# A nanobody against a DUF6673 family protein from Clostridium botulinum

The nanobody covers a largely helical face of the target, a DUF6673 family protein from Clostridium botulinum, where greasy side chains sit among charged ones. Structures and binding effects alike were computed here; nothing was measured.

Target: MLINNVEIEDLDLLDADVAERYQGALEKMEKAEKIETTNLSEIIRHECGKVFDFLNEVFGEGTDKKIFGNKTNYGECENAFKQLIDYANKEVKNITKKFK

Starting nanobody: QVKLQESGGGLVQPGGSLRLSCASSVPAWDLKRMGWYRQAPGKQRELVAGISRYGLPKYADSVKGRFTISRDDAKNTVFLQMNSLTTEDTAVYYCNALDSGINSETDYWGQGTQVTVSS

Modelled complex:
Amino acid sequence: MLINNVEIEDLDLLDADVAERYQGALEKMEKAEKIETTNLSEIIRHECGKVFDFLNEVFGEGTDKKIFGNKTNYGECENAFKQLIDYANKEVKNITKKFK
Amino acid sequence: QVKLQESGGGLVQPGGSLRLSCASSVPAWDLKRMGWYRQAPGKQRELVAGISRYGLPKYADSVKGRFTISRDDAKNTVFLQMNSLTTEDTAVYYCNALDSGINSETDYWGQGTQVTVSS
């Protein structure tokens, strides 16, 4: 699959262990606390760090560097994460239709 | 300010279906979660269903298997498909959105839409 024009392995959500890992990573992202600061650099690093941790948990260590290199850019991180979530949600919807 | 516009409420027979819509004045991706609460006369407002911007749904036990929440980010809209309705589902349904700012979280509420399940 393509994320910010970087090719990464497809997410096999038909595999129960992959689906569980994906769901667990999403739950961590949803429960993540906000950083209490007004420093823009700290906010960007904190928010991007959540995306990095998510990608590395789901796809394996180093996935963040594969996609973003050494950059910590809020817009690139949000776009990448949204593209992944949109892809995965379409796959989940297709899978759940099969079990109706 | 986030404005929420509900639609789709009305009168329906037991066993029937309704689809509620809630359109957001801001991109739905910018909202941490959106969802639906309901309040029957003399009762407290209760969660019905929520969906995070990540697509994770959450349901009250009383509606699991009958109601489905979904989102359409292109329209900045969340939907609540309500099937197999019973008189116990009669309430005012409120759209809710959680806007997650840098150092704050703010709940926004719609005006509510009446759902009446009656013979």
């Amino acid at each position: 699959m393509l994320i910010n024009n970087v090719e990464i392995e497809d997410l096999d959500l038909l595999d129960a262990d992959v689906a569980e890992r994906y769901q667990g990573a999403l739950e961590k992202m949803e429960k993540a606390e906000k950083i209490e600061t007004t420093n823009l650099s700290e906010i960007i690093r904190h928010e991007c760090g959540k995306v990095f941790d998510f990608l590395n948990e789901v796809f394996g260590e180093g996935t963040d560097k594969k996609i973003f290199g050494n950059k910590t850019n809020y817009g690139e991180c949000e776009n990448a994460f949204k593209q992944l979530i949109d892809y995965a949600n379409k796959e989940v919807k297709n899978i759940t239709k099969k079990f109706k | 300010q986030v404005k929420l516009q509900e639609s789709g409420g009305g009168l329906v027979q037991p066993g029937g279906s309704l689809r509620l819509s809630c359109a957001s004045s801001v991109p739905a991706w910018d909202l941490k979660r959106m969802g639906w609460y309901r309040q029957a006369p003399g009762k407290q407002r209760e969660l019905v269903a929520g969906i995070s911007r990540y697509g994770l749904p959450k349901y009250a036990d009383s509606v699991k298997g009958r109601f489905t929440i979904s989102r359409d980010d292109a329209k900045n809209t969340v939907f609540l498909q309500m099937n197999s309705l019973t008189t116990e589902d009669t309430a005012v349904y409120y759209c809710n959105a959680l806007d997650s700012g840098i150092n704050s979280e703010t709940d926004y509420w719609g005006q509510g839409t009446q759902v009446t399940v009656s013979s």

Residues are numbered sequentially along each chain shown, not by an antibody scheme. On the target, the greasy part of the surface comes from L26, M29, L40, I43, I44, F81 and I85, with Y74 nearby. E27, E30 and E78 bring negative charge, K34 and K82 positive charge, and Q23, N89 and A32 complete the patch.

In the starting model, the binder's CDR1 placed W29 against target F81, K82 and I85, with a hydrogen bond to E78. From CDR2, R53 formed a salt bridge with E78, Y54 packed on L26, M29, E30 and F81, and L56 lay on L26 and E27. CDR3 reached K34, T37 and I43. Each mutant below was compared with the reference, meaning the best design up to that point, which at first was the starting nanobody.

## 1. Y54->F/G101->A

Binder Y54, in CDR2, packed on target L26, M29, E30 and F81. G101, in CDR3, used its backbone to hydrogen-bond with target K34. The mutant removed the tyrosine's hydroxyl and added a methyl group at 101.

Once Y54->F/G101->A was introduced, the binder was predicted to become a weaker binder, and the reference stayed. The model gave no trustworthy placement for the mutant, so its contacts could not be read. The phenylalanine may have missed the hydroxyl at this partly polar site, but the paired swaps cannot be separated.

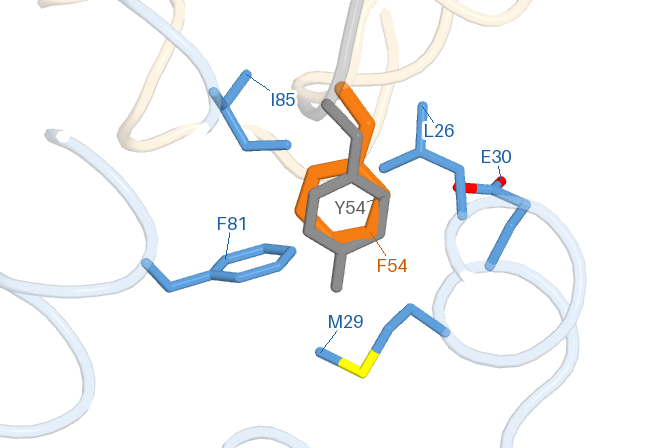
Close-up of Y54->F in the binder, with the old side chain gray, the new one orange and target residues L26, M29, E30, F81 and I85 blue. Throughout, dashed lines are the polar contacts of just the one model drawn; the text counts only contacts that most of the models share.

## 2. G55->K/I102->K

G55, in CDR2, had no steady contact with the target. I102, in CDR3, packed on target I43. Both positions received a long, positively charged side chain.

G55->K/I102->K within the binding region was predicted to disfavor binding strongly, so the reference was kept. No reliable pose emerged for the mutant. A likely contributor was the charge placed at 102, where a greasy side chain had met a greasy isoleucine, though the share due to G55->K is unknown.

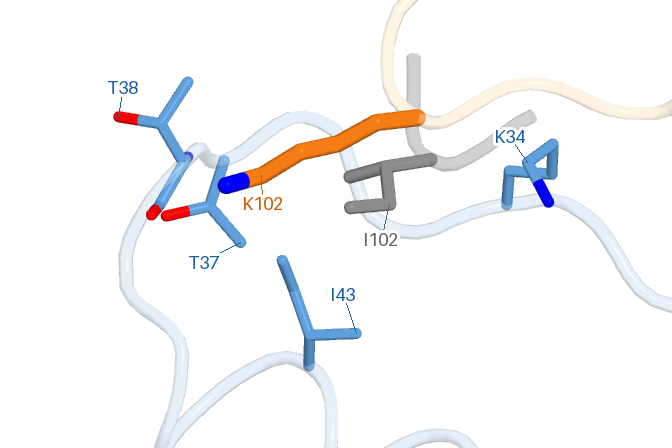
Close-up of I102->K laid onto the earlier design's pose, with target residues K34, T37, T38 and I43.

## 3. S52->G/Y54->P

These swaps were both in CDR2. S52 packed on target E30, while Y54 covered L26, M29, E30 and F81. Glycine removed the serine's side chain, and proline replaced the broad aromatic ring with a small, rigid one.

After S52->G/Y54->P, the binder was expected to show a large loss in affinity relative to the reference, which remained in place. Again the interface was modelled too uncertainly to describe. Losing the tyrosine's aromatic surface probably hurt, but neither swap was tested alone.

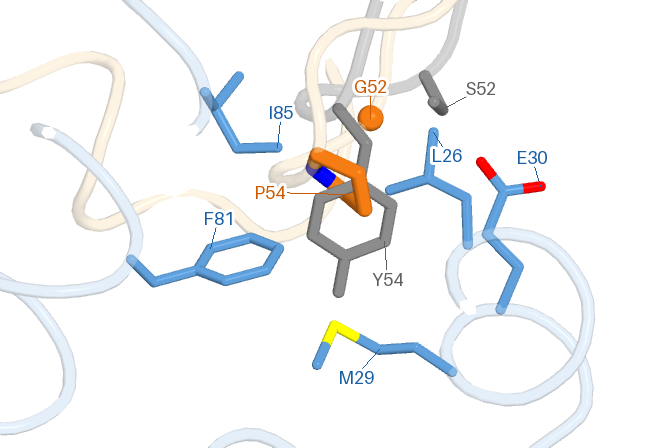
Close-up of Y54->P and S52->G, with target residues L26, M29, E30, F81 and I85.

## 4. N103->Y

N103 sits in CDR3, and its side chain hydrogen-bonded to the backbone of target T37. The mutant exchanged this small polar residue for a large aromatic one that still carries a polar group.

The prediction gave reason to expect that N103->Y makes binding to the target stronger, by a plain margin. The mutant became the new reference. Y103 gave up the bond to T37 and packed on T38 and I43 instead, while binder E105 came to rest on K34. The likely gain was greasy contact with I43.

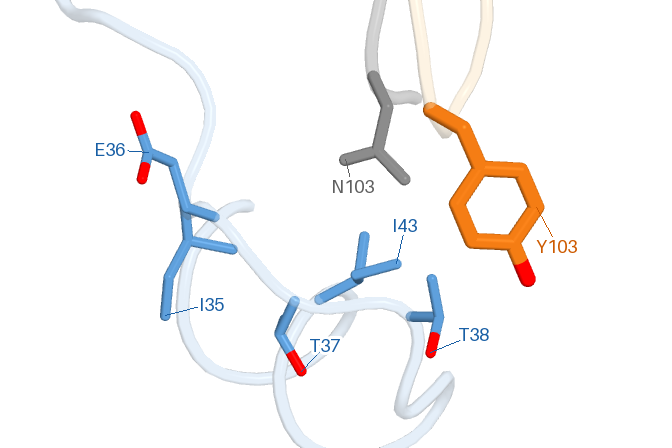
Close-up of N103->Y, with target residues I35, E36, T37, T38 and I43.

## 5. R53->I/Y103->R

R53, in CDR2, held a salt bridge with target E78. Y103, now part of the reference, packed on T38 and I43. One swap removed a positive charge, and the other introduced one.

With R53->I/Y103->R introduced, the predicted verdict for binding was severe impairment, and the reference did not change. The mutant's pose was too uncertain to yield contacts. Isoleucine cannot pair with the charge on E78, which probably mattered, but the test did not divide the loss between the two positions.

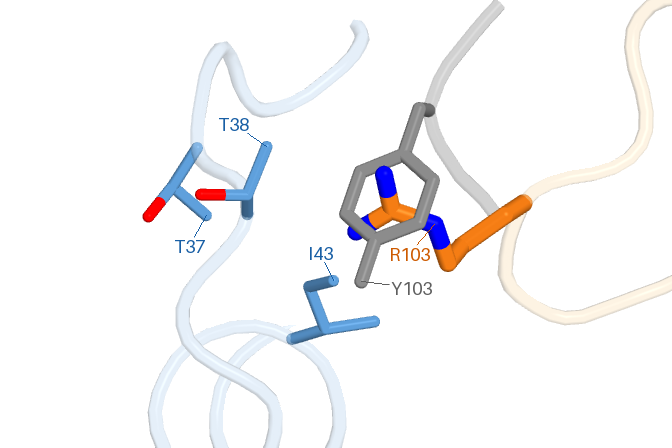
Close-up of Y103->R, with target residues T37, T38 and I43.

## 6. E105->D

E105, near the end of CDR3, packed on target K34. Aspartate keeps the negative charge on a side chain one carbon shorter.

Variant E105->D, scored against the target, was predicted to bring no real change in affinity, and it was not carried forward. D105 formed a salt bridge with K34, but the hydrogen bond from binder S100 to the same lysine disappeared. One polar contact with K34 may simply have replaced another.

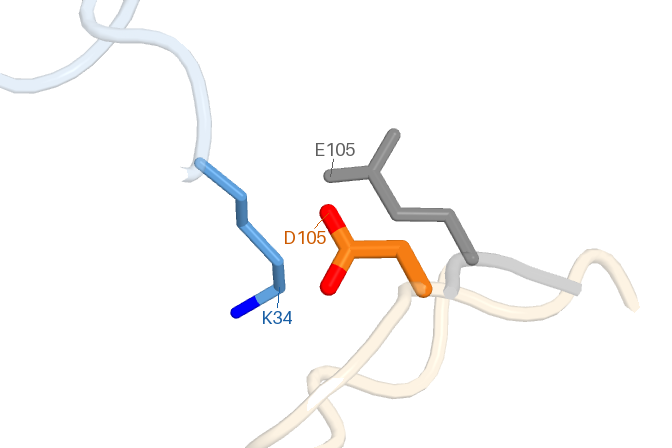
Close-up of E105->D, with target residue K34.

## 7. G55->L

G55 was still without a steady target contact in the reference. This mutant gave the CDR2 position a greasy side chain, with no other swap alongside it.

Once G55->L was introduced, the modelled binder became a weaker binder, and the reference held. L55 did find a contact, packing on target N89, but W29 lost its hydrogen bond to E78. A greasy leucine probably gained little from a polar asparagine.

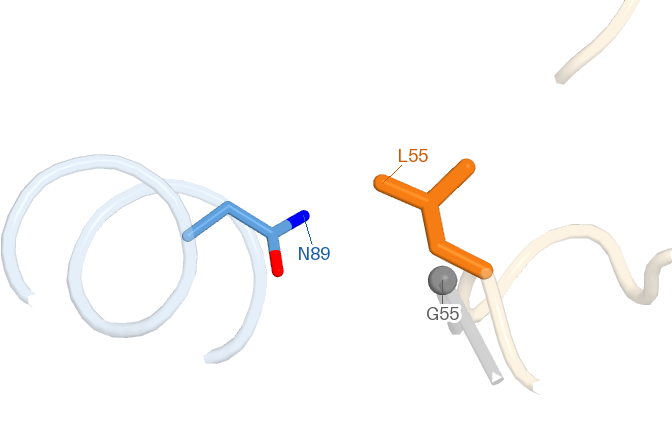
Close-up of G55->L, with target residue N89.

## 8. Y103->F

Y103 packed on target T38 and I43. Phenylalanine preserves the aromatic ring and drops only the hydroxyl, so this mutant asked whether that polar group counted at the CDR3 position.

Y103->F within the binding region was predicted to have a neutral influence on binding, and the reference kept its tyrosine. F103 packed on L40 and I43, and binder I102 gained contact with Y74, while W29 lost its hydrogen bond to E78. The ring seems to do most of the work at 103, with the hydroxyl largely dispensable.

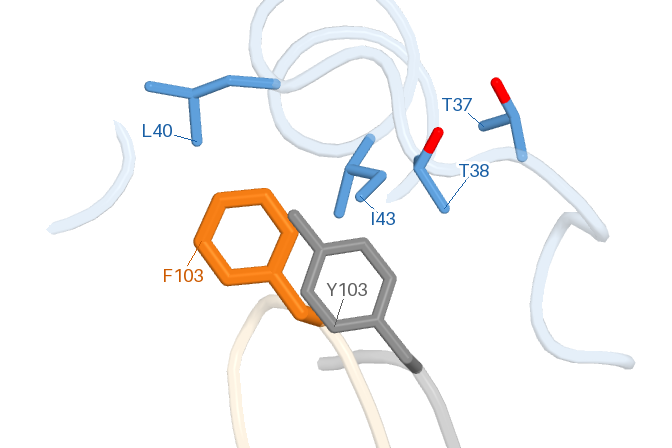
Close-up of Y103->F, with target residues T37, T38, L40 and I43.

## 9. W29->I/I102->T

W29, in CDR1, packed on target F81, K82 and I85 and could hydrogen-bond to E78. I102, in CDR3, packed on I43. The mutant put a smaller greasy residue at 29 and a more polar one at 102.

After W29->I/I102->T, the binder was predicted to show a large loss in affinity relative to the reference, which stayed as it was. No dependable pose was available. Both swaps reduced greasy surface, a plausible cause, but this pairing could not say which mattered more.

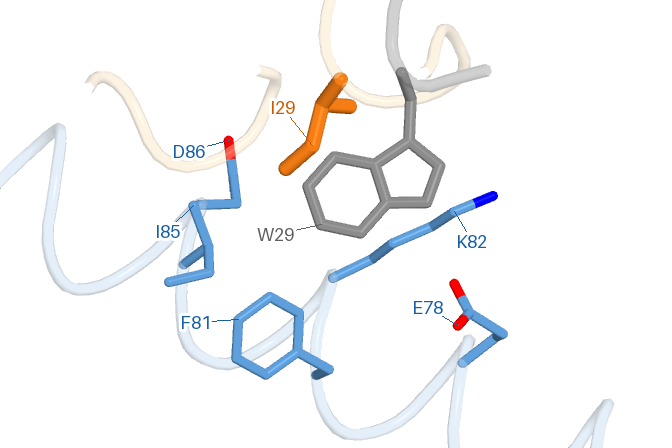
Close-up of W29->I, with target residues E78, F81, K82, I85 and D86.

## 10. P57->I/S100->T

P57, in CDR2, made no steady contact with the target. S100, in CDR3, hydrogen-bonded to target K34. Threonine keeps serine's hydroxyl and adds a methyl group.

There was reason to expect, from the prediction, that P57->I/S100->T makes binding to the target plainly stronger. Both swaps were carried into the new reference. I57 still lacked a steady contact, and T100 kept the bond to K34. Elsewhere, binder K32 gained hydrogen bonds to the backbones of E30 and A32 and packed on E30. D73 no longer sat close to the like-charged D86, while I102 lost I43 and Y103 lost T38. The new K32 contacts may have helped, but the credit could not be split between the swaps.

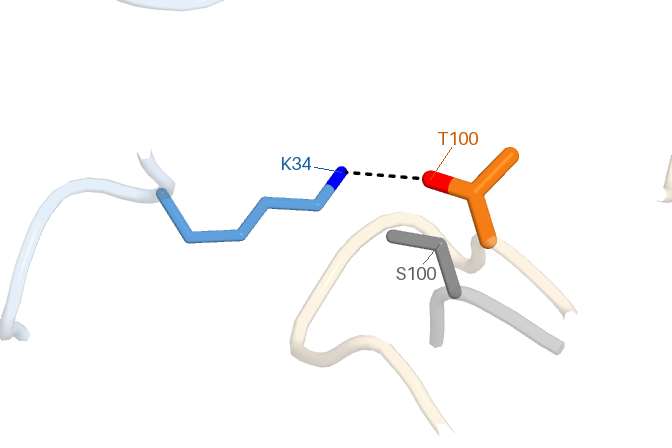
Close-up of S100->T, with target residue K34.

## 11. W29->I

In the updated reference, W29 packed on target F81, K82 and I85. This mutant repeated the earlier isoleucine swap, now without any change at 102.

With W29->I introduced, the predicted verdict for binding was plain impairment, so tryptophan stayed. I29 reached only I85. Binder D30 gained a salt bridge with K82, but K32 lost its contacts with E30 and A32. The smaller isoleucine probably covered too little of the greasy surface, and the new salt bridge did not make up for it.

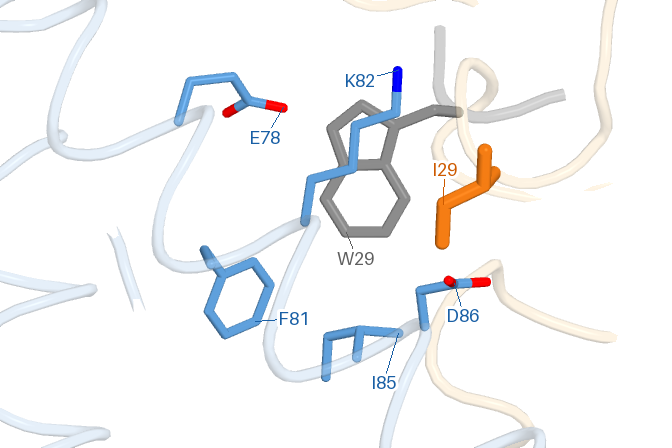
Close-up of W29->I, with target residues E78, F81, K82, I85 and D86.

## 12. S104->T

S104, in CDR3, made only a faint contact with target K34. Threonine again meant an added methyl group with the hydroxyl retained.

Variant S104->T, scored against the target, was predicted to give no real change in affinity, and the reference kept serine. T104 touched K34 just as lightly. With so little contact before or after, the position had little to lose or gain.

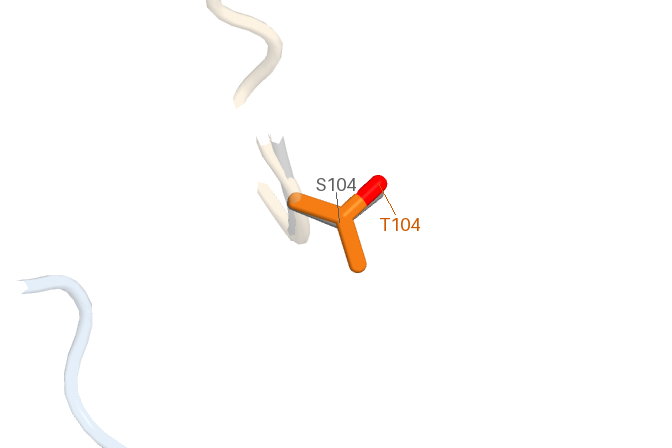
Close-up of S104->T, with no target residue near enough to be drawn.

## 13. R53->K

R53 formed its salt bridge with target E78. Lysine carries the same positive charge on a differently shaped side chain, so the CDR2 swap tested whether charge alone was enough.

Once R53->K was introduced, the binder was predicted to become a much weaker binder, and arginine remained in the reference. K53 only grazed E78, I85 and N89, with no salt bridge, and binder Y54 lost its packing on I85. A positive charge alone apparently did not suffice; arginine's larger, flatter charged group may suit E78 better.

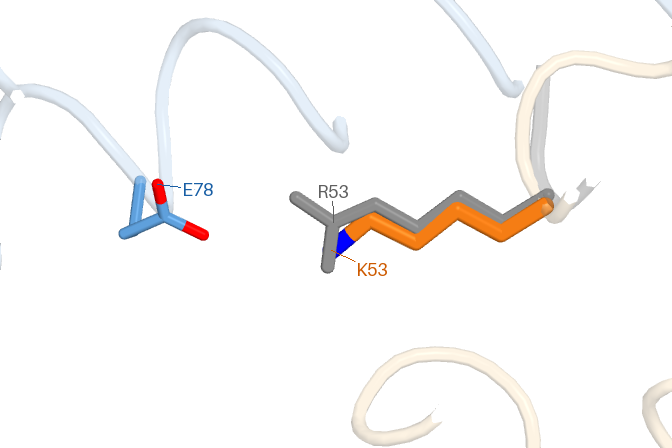
Close-up of R53->K, with target residue E78.

## 14. D99->L

D99 lies in CDR3, beside the threonine that bonds to K34, but had no steady target contact of its own. The mutant replaced its negative charge with a greasy side chain.

D99->L within the binding region was predicted to favor binding to the target, plainly rather than dramatically. The swap was kept, giving a new reference. L99 made no steady contact either, and I102 stopped packing on L40. The contacts therefore do not explain the gain.

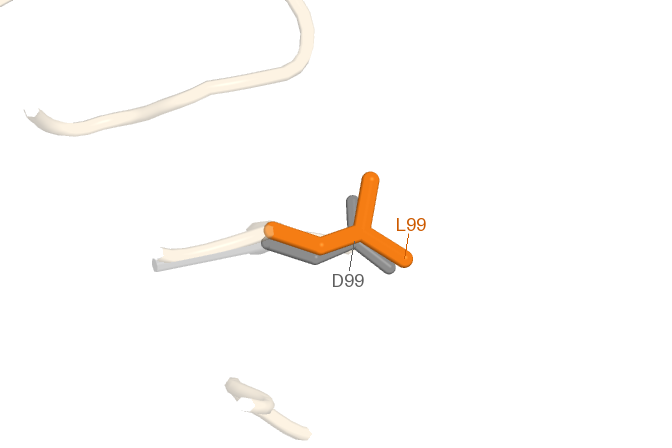
Close-up of D99->L, with no target residue near enough to be drawn.

## 15. K32->E

K32, in CDR1, hydrogen-bonded through its side chain to the backbones of target E30 and A32, and packed on E30. Glutamate reversed its charge.

After K32->E, the binder was expected to show a large loss in affinity relative to the reference, which was retained. E32 made no steady contact. W29 gained a hydrogen bond to E78 and Y103 gained T38, but Y54 lost I85 and Y103 lost L40. Repulsion between the new negative charge and target E30 is the likely reason.

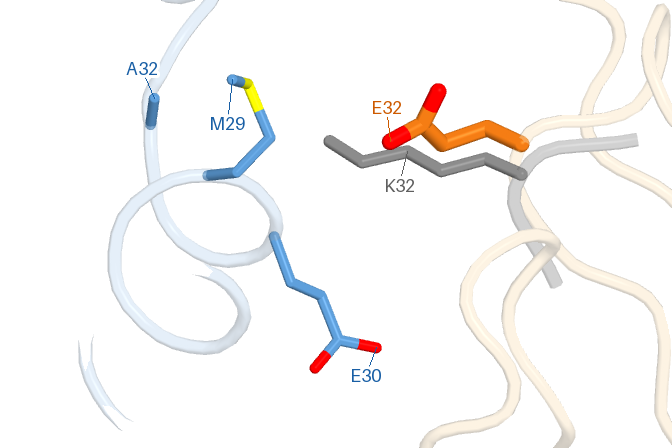
Close-up of K32->E, with target residues M29, E30 and A32.

## 16. L56->I

L56, in CDR2, packed on target L26, E27 and E30. Isoleucine has the same number of atoms and the same greasy character, with its branch in a different place.

The prediction gave reason to expect that L56->I makes binding to the target neither stronger nor weaker, and the reference kept leucine. I56 packed on the same three residues. Similar size and greasiness probably made the two interchangeable here.

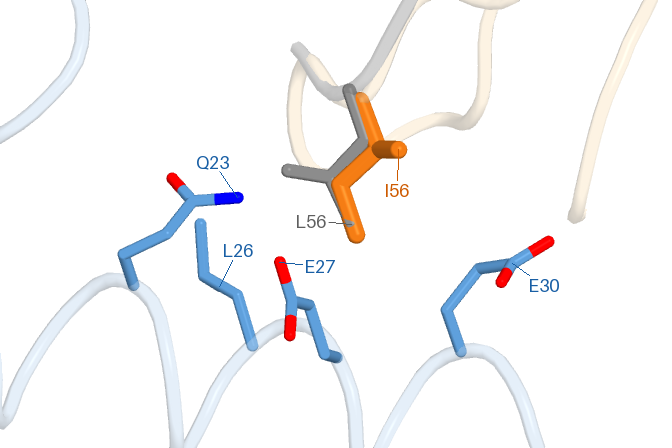
Close-up of L56->I, with target residues Q23, L26, E27 and E30.

## 17. W29->F

W29 still packed on target F81, K82 and I85. Phenylalanine retained an aromatic ring in CDR1 but offered less surface than tryptophan.

With W29->F introduced, the predicted verdict for binding was severe impairment, leaving the reference unchanged. F29 nevertheless packed on the same three residues, and the only listed loss was Y103's contact with L40. The contact pattern does not account for so large a drop, though the smaller ring may have filled the site less well.

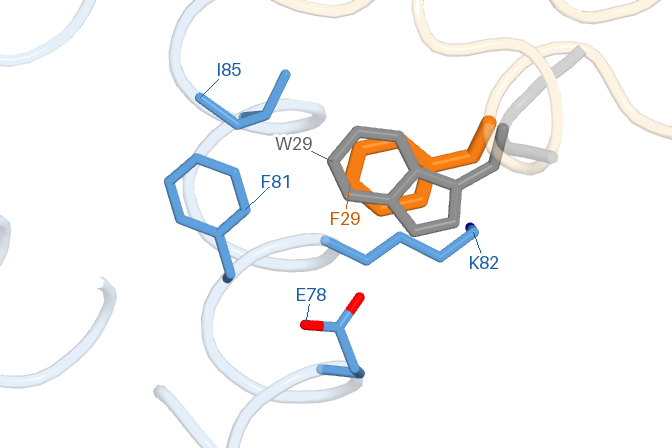
Close-up of W29->F, with target residues E78, F81, K82 and I85.

## 18. T100->S

T100 hydrogen-bonded to target K34. This mutant restored the serine of the starting design at the CDR3 position, while leaving I57 and L99 in place.

Variant T100->S, scored against the target, was predicted to bring a plain loss in affinity, so threonine stayed. S100 made only slight contact with K34, although I102 regained L40. Both residues have a hydroxyl, so threonine's extra methyl group may help keep the bond in place.

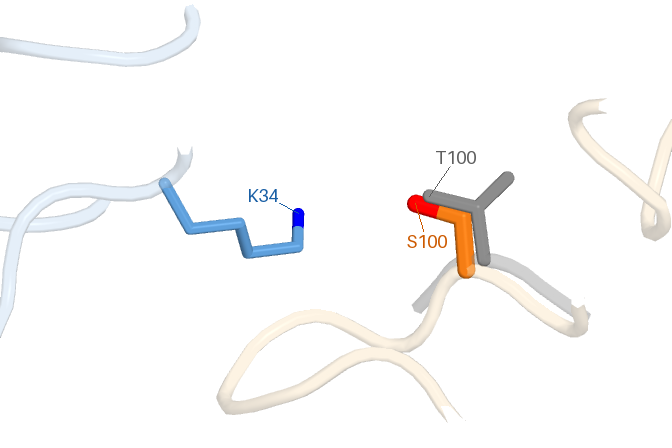
Close-up of T100->S, with target residue K34.

## 19. W29->Y

W29 packed on target F81, K82 and I85. Tyrosine offered CDR1 a smaller aromatic ring with a hydroxyl.

Once W29->Y was introduced, the modelled binder became a much weaker binder, and the reference was not replaced. Y29 packed on K82 and hydrogen-bonded to its backbone, but lost F81 and I85. K32 also lost its contacts with E30 and A32, while I102 gained L40. The polar bond probably could not repay the lost greasy contact.

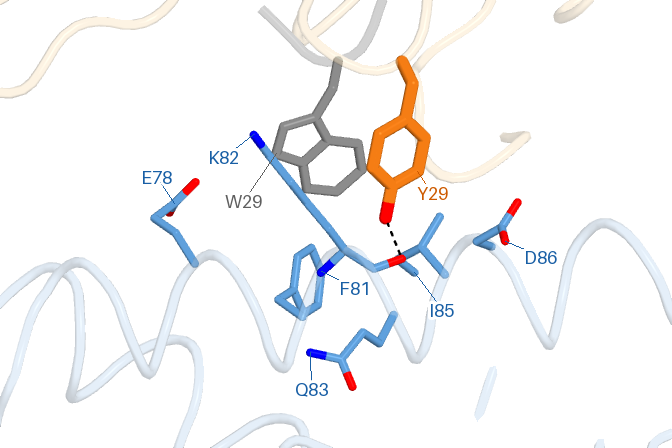
Close-up of W29->Y, with target residues E78, F81, K82, Q83, I85 and D86.

## The best design and what this target wants

The best design carried P57->I, D99->L, S100->T and N103->Y, and was predicted to bind far more strongly than the starting nanobody. Its modelled interface deserves moderate confidence.

Final nanobody: QVKLQESGGGLVQPGGSLRLSCASSVPAWDLKRMGWYRQAPGKQRELVAGISRYGLIKYADSVKGRFTISRDDAKNTVFLQMNSLTTEDTAVYYCNALLTGIYSETDYWGQGTQVTVSS

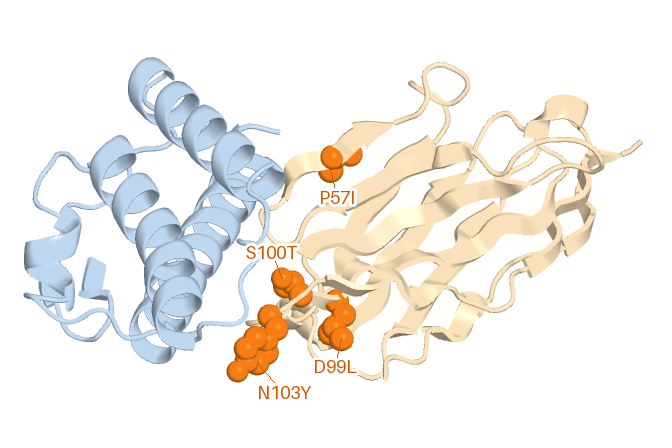
The whole final complex, with the target pale blue, the binder pale orange and the side chains that differ from the start shown as orange spheres.

The predictions favor a large aromatic anchor in CDR1, greasy and positively charged contacts from CDR2, and a CDR3 that combines greasy surface with a grip on K34.

At binder position 29, they favor tryptophan against target F81, K82 and I85. Isoleucine, phenylalanine and tyrosine were all predicted to weaken binding, so neither greasiness nor an aromatic ring alone was enough. At 32, a positive side chain suits E30, and a negative one should be avoided.

At 53, arginine is favored for its salt bridge with E78; even lysine was a poor substitute. Tyrosine at 54 remains the sensible choice over L26, M29, E30, F81 and I85, although both alternatives were tested only in pairs. Position 56 needs a medium-sized greasy residue, either leucine or isoleucine. Glycine at 55 is best left alone: leucine was predicted to hurt, and lysine fared badly in a pair.

In CDR3, an aromatic residue at 103 suits L40 and I43, with tyrosine and phenylalanine about equal. Threonine at 100 is favored over serine for holding K34, and a negative residue at 105, glutamate or aspartate, suits the same lysine. A greasy residue at 102 is a reasonable default, but its replacements were never tested alone. Leucine at 99 is favored over aspartate for reasons the contacts do not reveal, and the separate value of isoleucine at 57 remains unknown.